A phenylalanine on a helix of the target, a DUF4180 domain-containing protein from unclassified Massilia, lies at the centre of a hydrophobic patch rimmed by charged side chains and a serine-bearing loop. A 66-residue minibinder is modelled against this patch. All structures and changes in binding described here come from computation, not from experiment.

Target sequence: MTTPADNILQLHGQNVLHCTADGPVISRPGDLNDLMGHAFGHKVCWLVLDKARLSPDFFVLRTRFAGEAIQKLITHGLKLAIVGDLSAELDASEALRDFIRESNRGSSVWFLADLPAVEVRLQHLN

Starting binder: SNLTKKEQIKITKEIIKFFSDNREDIYKAIKQLGKNKSKKELAPYLKQQYENAMMSLRLELGYLED

Predicted structure:
């Protein structure tokens, strides 16, 4: 089930499902199923989630939440951008800092400040 | 396998380091494979598979360590 906080946008020729801060919290990988179905119905390539849409456990790597969620999305052909201020999370975990730094060097999972930053990154992919 | 958690961490770090240290050589090999005349999309696909695999390894390391 999707909500009014979940909006399809077209950015640089790509369909993006933008999930704003006002929607329900995603607390486990299975909570992504409705968003994934919505994304597939509109040929979305990128899922952009405000940090507020994720339970804090996402950023605690030992819970396996991030790993399982990302694997689920990538296995189904979806890419992920998480937007928001992650200063506290980065201060708390060297492993998370390393993961985020290396993810941002790639092309399928990004952790960025906001939606405008995502738009800029998508423009540079083309 | 009955590897301890500490052994799993060590092996995972070694695998990550080996592939990370050789990233440019791996990209060169991918580019060379993509130069085959009938495989224009092969290089981008293989590069993405390499990045996904490295990401999965780093996530597993985070699970083991965190």
């Amino acid at each position: 089930m999707t909500t009014p906080a979940d909006n399809i946008l077209q950015l640089h020729g790509q369909n993006v499902l933008h999930c704003t801060a006002d929607g329900p919290v995603i607390s486990r990988p299975g909570d992504l199923n409705d968003l994934m179905g919505h994304a597939f119905g509109h040929k979305v390539c990128w899922l952009v989630l405000d940090k507020a849409r994720l339970s804090p456990d996402f950023f605690v790597l030992r819970t396996r939440f991030a790993g399982e969620a990302i694997q689920k999305l990538i296995t189904h052909g979806l890419k992920l951008a998480i937007v928001g201020d992650l200063s506290a999370e980065l201060d708390a975990s060297e492993a998370l800092r390393d993961f985020i730094r290396e993810s941002n060097r790639g092309s399928s999972v990004w952790f960025l400040a906001d939606l405008p930053a995502v738009e800029v990154r998508l423009q540079h992919l083309n | 396998s009955n590897l301890t958690k500490k052994e799993q961490i060590k092996i995972t770090k070694e695998i990550i380091k080996f592939f990370s240290d050789n990233r440019e050589d791996i990209y060169k090999a991918i580019k060379q494979l993509g130069k085959n005349k009938s495989k224009k999309e092969l290089a981008p696909y293989l590069k993405q598979q390499y990045e996904n695999a490295m990401m999965s390894l780093r996530l597993e390391l985070g699970y083991l360590e965190d």

The binder's second helix supplies most of the starting interface, with Met55, Arg58 and Leu59 gathered around the target's Phe99. Every mutation is made in the binder, and each mutant is compared with the running best, initially the starting design.

Q48V replaces a glutamine in the second helix that hydrogen-bonds to the target's Ser107. Predicted affinity rises sharply, and the mutant becomes the running best. Val48 only grazes the target's Ser107 and Ser108, but the binder's Asn52 gains a hydrogen bond to Ser108, while its Met54 and Met55 settle against the target's Glu102 and Ser103, respectively. Removing the glutamine may let the helix seat better.

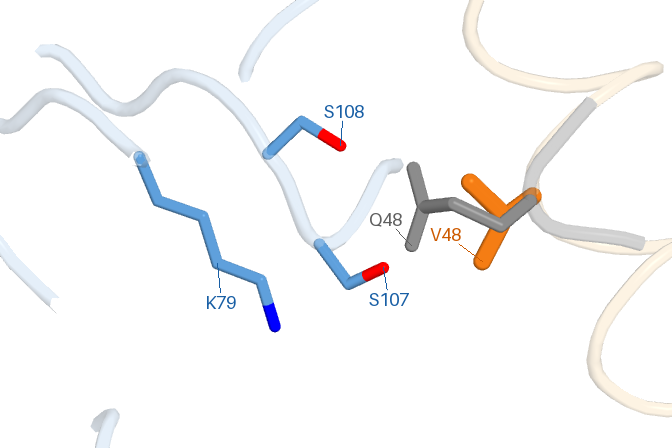
Q48V beside the target's Lys79, Ser107 and Ser108, with the old side chain gray, the new one orange and target residues blue. Only one of the repeated predictions is pictured each time, with dashes for its possible hydrogen bonds; the description keeps to bonds found in a majority of the models.

N52H, one turn along, changes the asparagine now bonded to the target's Ser108. The mutant is a much poorer predicted binder and is dropped. His52 lies against the target's Gln71 and Ile74, and the packing just gained by Met54 and Met55 disappears. The rigid ring probably fits awkwardly and displaces its neighbours.

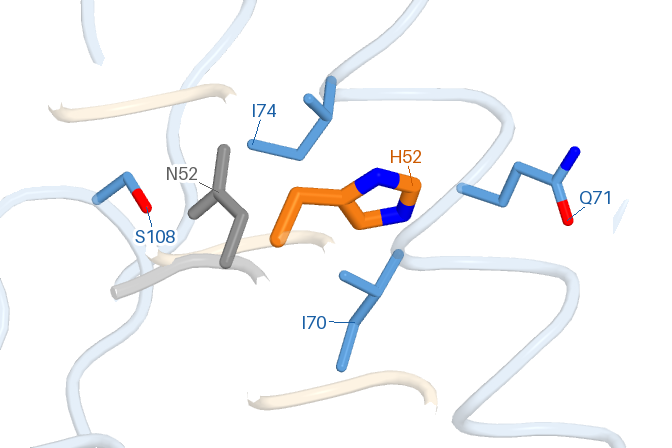
N52H with the target's Ile70, Gln71, Ile74 and Ser108.

R23K alters a first-helix arginine that, in the running best, forms a salt bridge with the target's Glu102 and rests against its Arg105. It comes out far behind in the prediction. Lys23 makes no lasting contact with the target, and Asn52 loses its hydrogen bond. Positive charge alone seems insufficient without arginine's reach and flat guanidinium group.

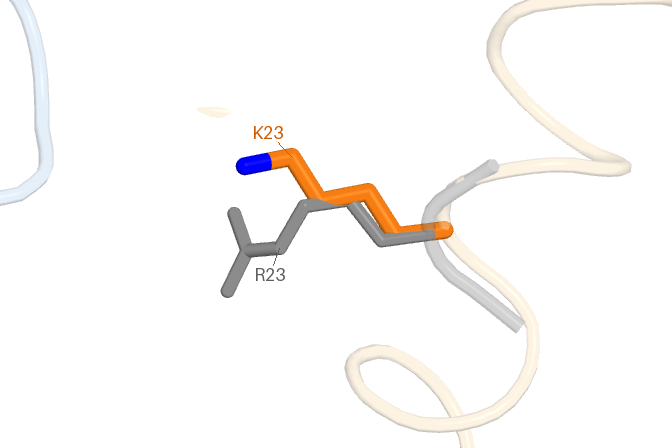
R23K, with the old binder superposed on the new pose and no target residue near enough to draw.

P44K exchanges a second-helix proline that has no stable contact with the target. The modelled interface improves, and the mutation is carried forward. Lys44 does not engage the target either, so contacts do not explain the gain. Replacing proline may steady the helix.

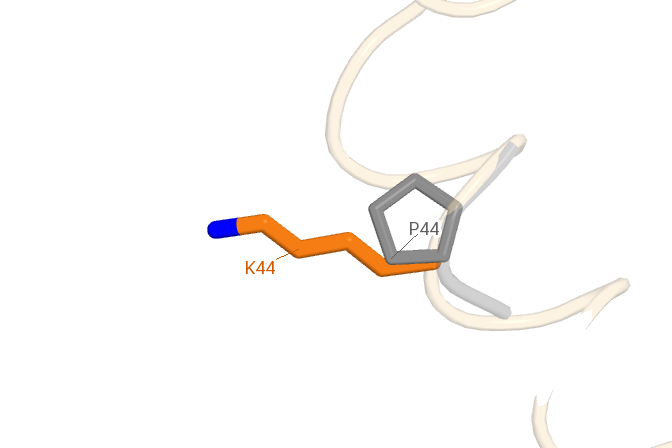
P44K, with no target residue close enough to show.

M55I changes the methionine nestled among the target's Ile70, Phe99, Ser103 and Val109. Predicted affinity falls, so methionine stays. Ile55 no longer reaches Ile70, although it keeps the other partners and the binder's Leu59 picks up the target's Ala66. A shorter, branched side chain probably fills this hollow less completely.

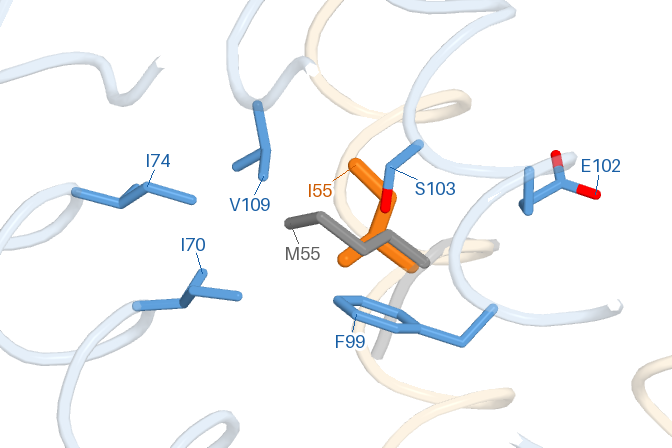
M55I among the target's Ile70, Ile74, Phe99, Glu102, Ser103 and Val109.

R23Y puts an aromatic ring in place of the arginine that meets the target's Glu102 and Arg105. The modelled interface deteriorates markedly. Tyr23 merely brushes Arg105, the salt bridge is gone, and Asn52 and Met55 lose hold of the target's Ser108 and Ser103. A flat group without the charge appears to be no substitute either.

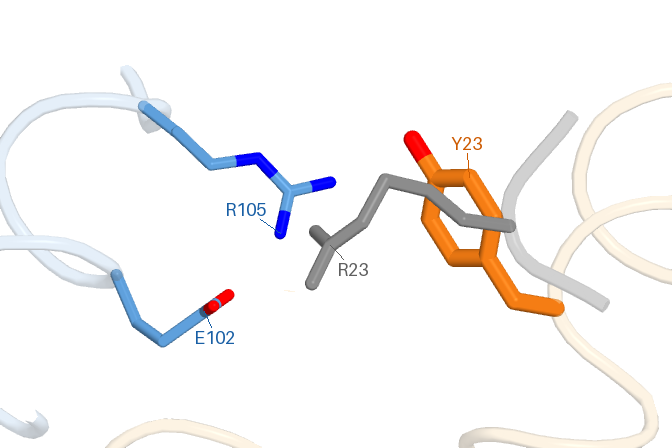
R23Y near the target's Glu102 and Arg105.

E51K reverses the charge of a second-helix glutamate that touches the target's Gly106 and hydrogen-bonds to the backbone and side chain of its Ser107. The result is a poorer predicted binder, and Glu51 is retained. Lys51 keeps only the Gly106 contact, presumably because an amine cannot accept hydrogen bonds from this loop as a carboxylate does.

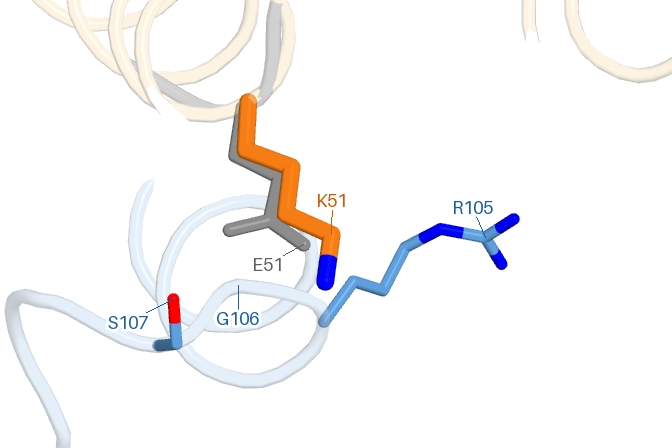
E51K alongside the target's Arg105, Gly106 and Ser107.

D66E lengthens the binder's C-terminal residue, which in the running best just skims the target's Arg62. Predicted affinity is essentially unchanged, and the mutation is not kept. Glu66 lies against the target's Arg62 and Ala95 and hydrogen-bonds to its Ser93. Added contacts may be worth little at a flexible chain end.

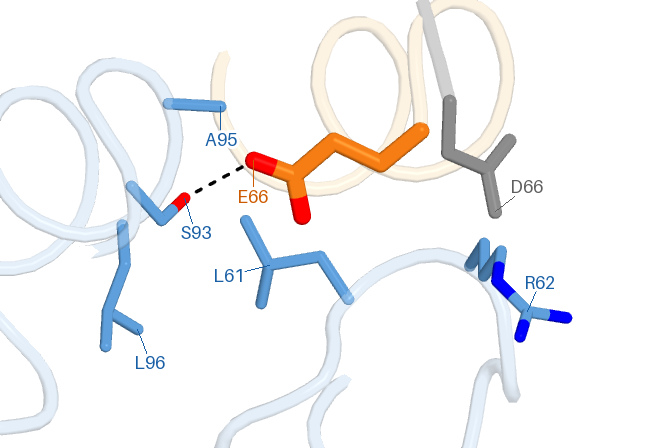
D66E with the target's Leu61, Arg62, Ser93, Ala95 and Leu96.

M55L substitutes leucine for the methionine that contacts the target's Ile70, Phe99, Ser103 and Val109. This mutant comes out behind in the prediction. Like isoleucine, leucine misses Ile70, and here Asn52 also loses its bond to the target's Ser108. The position seems to need methionine's slender length as well as its hydrophobicity.

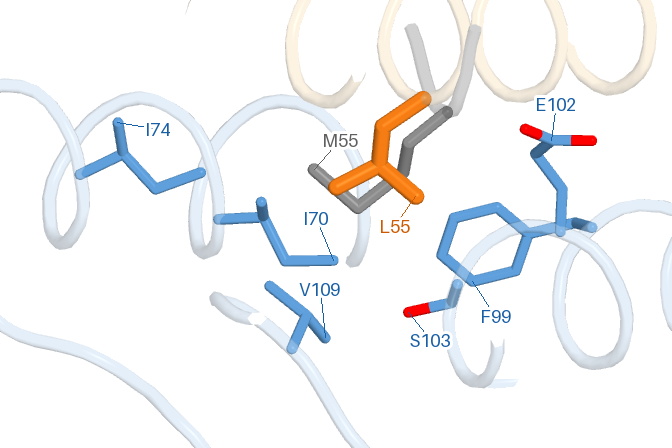
M55L among the target's Ile70, Ile74, Phe99, Glu102, Ser103 and Val109.

R23D places a short acid where arginine pairs with the target's Glu102 and sits close to its like-charged Arg105. Predicted affinity falls steeply. Asp23 does form a salt bridge with Arg105, but the bridge to Glu102 is lost, along with contacts made by Asn52, Met54 and Met55. The link from Arg23 to Glu102 may help hold the neighbouring helix in place on the target.

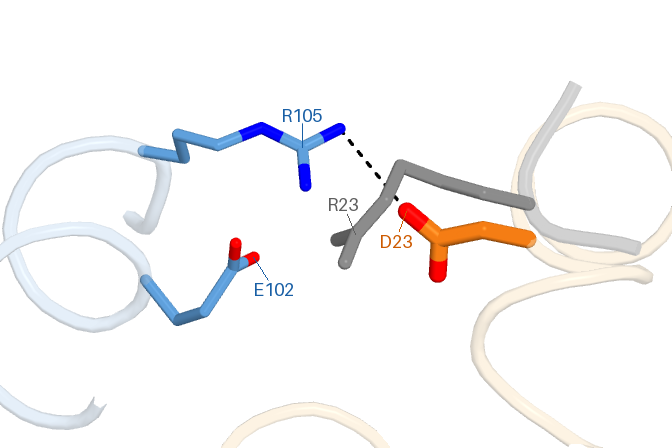
R23D near the target's Glu102 and Arg105.

V48E introduces a charge at the valine that lightly touches the target's Ser107 and Ser108. The prediction puts the mutant about level with the running best, so valine remains. Glu48 forms a salt bridge with the target's Lys79. That such different residues fare alike suggests the earlier gain owes more to losing glutamine than to valine's hydrophobicity.

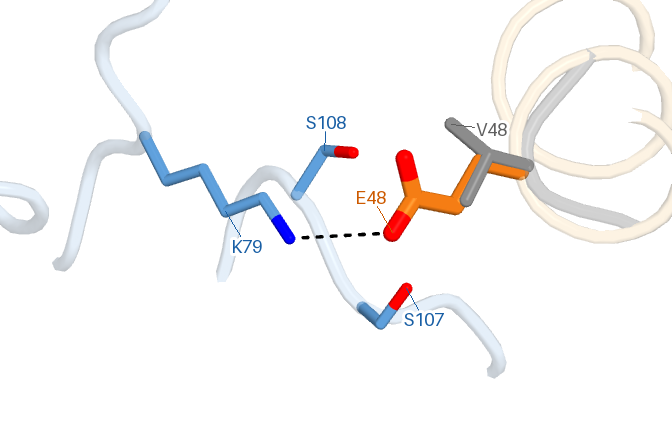
V48E beside the target's Lys79, Ser107 and Ser108.

E60K flips the charge of a second-helix glutamate that is salt-bridged to the target's Arg64. The modelled interface is about as good as before, and the running best stands. Lys60 finds no steady partner, and the binder's Tyr63 leaves the target's Arg62. The salt bridge probably contributes little, as is common at an interface's rim.

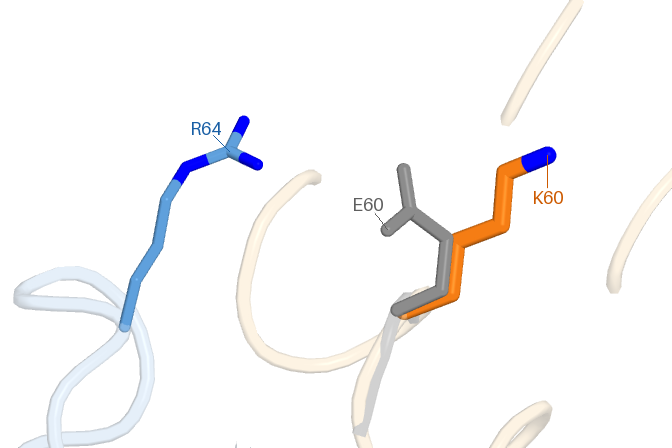
E60K and the target's Arg64.

M54P replaces a methionine in the middle of the second helix that leans on the target's Glu102. It gives a far poorer predicted binder. Pro54 still touches Glu102, but Glu51, Glu60 and Tyr63 all lose contacts. Proline lacks the backbone NH that a helix relies on, and likely distorts the one carrying most of the interface.

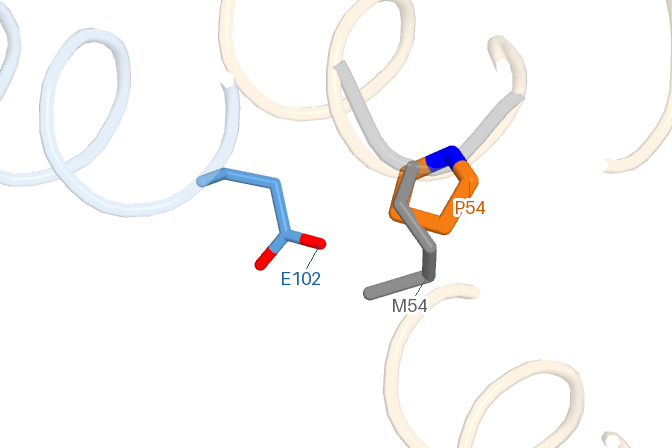
M54P and the target's Glu102.

R58Y changes a second-helix arginine that lies across the target's Asp98, Phe99 and Glu102 and forms a salt bridge with Asp98. The mutant comes out ahead in the prediction and becomes the running best. Tyr58 covers the same residues without the salt bridge. Its ring plausibly offers Phe99 a broader, less mobile surface.

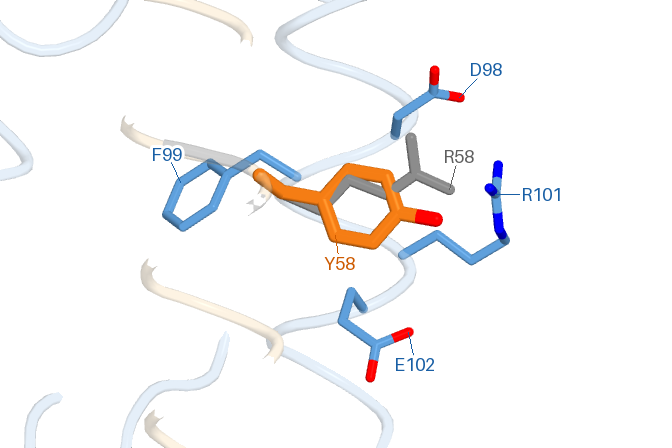
R58Y against the target's Asp98, Phe99, Arg101 and Glu102.

G62D adds a side chain near the end of the second helix, where glycine makes only glancing contact with the target's Leu61, Arg62 and Ala95. The modelled interface deteriorates badly, and glycine stays. Asp62 presses on Leu61 and Arg62, forming hydrogen bonds and a salt bridge with the latter, but the whole binder shifts. Although contacts appear elsewhere, Glu51 loses the target's Gly106 and the backbone of Ser107. The original pose probably leaves no room for aspartate.

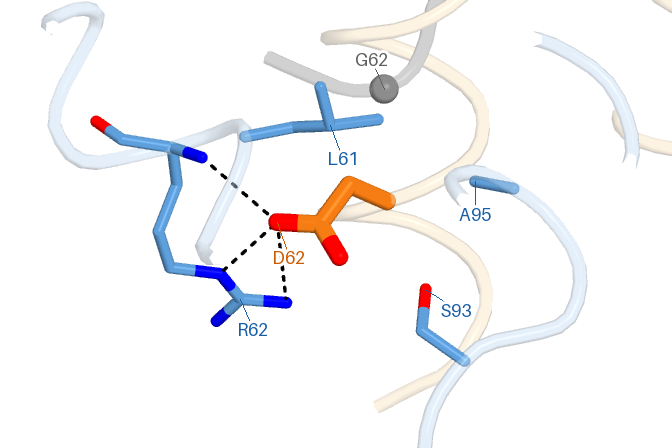
G62D with the target's Leu61, Arg62, Ser93 and Ala95.

M55Y sets a ring where methionine meets the target's Ile70, Phe99, Ser103 and Val109. A large fall in predicted affinity follows. Tyr55 retains only Phe99 and Ser103, and Asn52 loses its hydrogen bond. Tyrosine seems too wide and stiff to reach Ile70 and Val109 as methionine does.

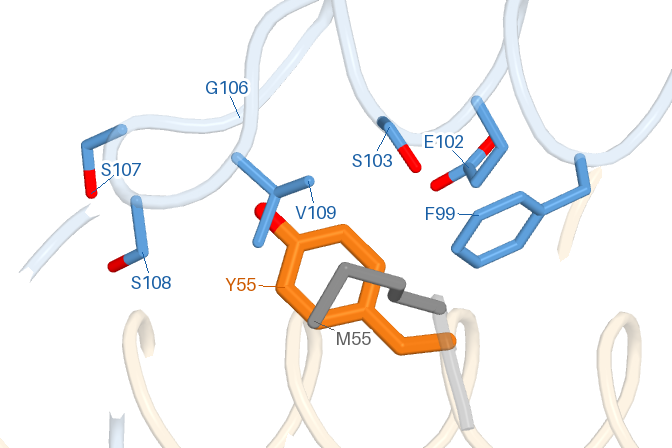
M55Y with the target's Phe99, Glu102, Ser103 and Gly106 through Val109.

E60Q neutralizes the glutamate paired with the target's Arg64. Predicted affinity hardly moves, and Glu60 is kept. Gln60 makes only faint contact with Arg64, which again suggests that this salt bridge is dispensable.

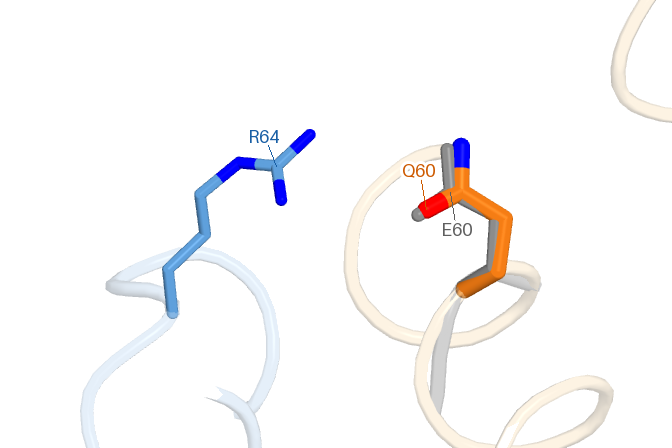
E60Q and the target's Arg64.

N52I puts a hydrophobic side chain in place of the asparagine that hydrogen-bonds to the target's Ser108. The mutant roughly ties in the prediction and is not adopted. Ile52 rests on the target's Ile74, which may make up for the missing bond. Histidine also trades that bond for packing, so its poor showing more likely reflects its ring and the contacts it disturbs.

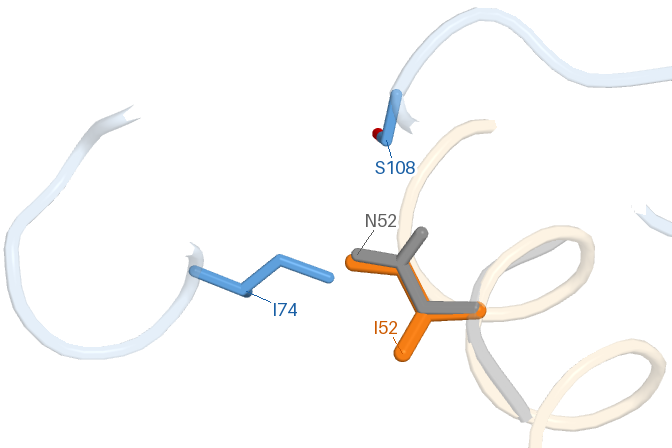
N52I with the target's Ile74 and Ser108.

The best design overall carries Q48V, P44K and R58Y. It is a far better predicted binder than the start, and its interface is modelled with confidence.

Final binder: SNLTKKEQIKITKEIIKFFSDNREDIYKAIKQLGKNKSKKELAKYLKVQYENAMMSLYLELGYLED

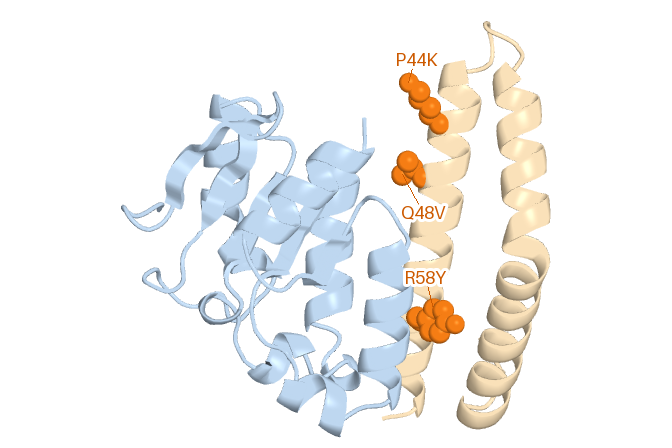
The final complex, with the target pale blue, the binder pale orange and the side chains changed by P44K, Q48V and R58Y as orange spheres.

The predictions favor a binder that lays an unbroken helix over the target's Phe99. Position 55 does best with a long, unbranched methionine that reaches the target's Ile70, and position 58 with an aromatic ring rather than arginine. Leu59 shares this patch but is not varied. The polar anchors are arginine at 23, facing the target's Glu102 and Arg105, and a hydrogen-bond acceptor such as glutamate at 51, facing its Ser107. Valine or glutamate suits position 48, and asparagine or isoleucine suits 52, while the charge at 60 and the length of the acid at 66 matter little.

The predictions disfavor glutamine at 48, proline at 44 or 54, histidine at 52, branched or aromatic residues at 55, and every replacement tried for Arg23. They also prefer glycine to aspartate at 62, where a new salt bridge comes with a shift of the whole binder.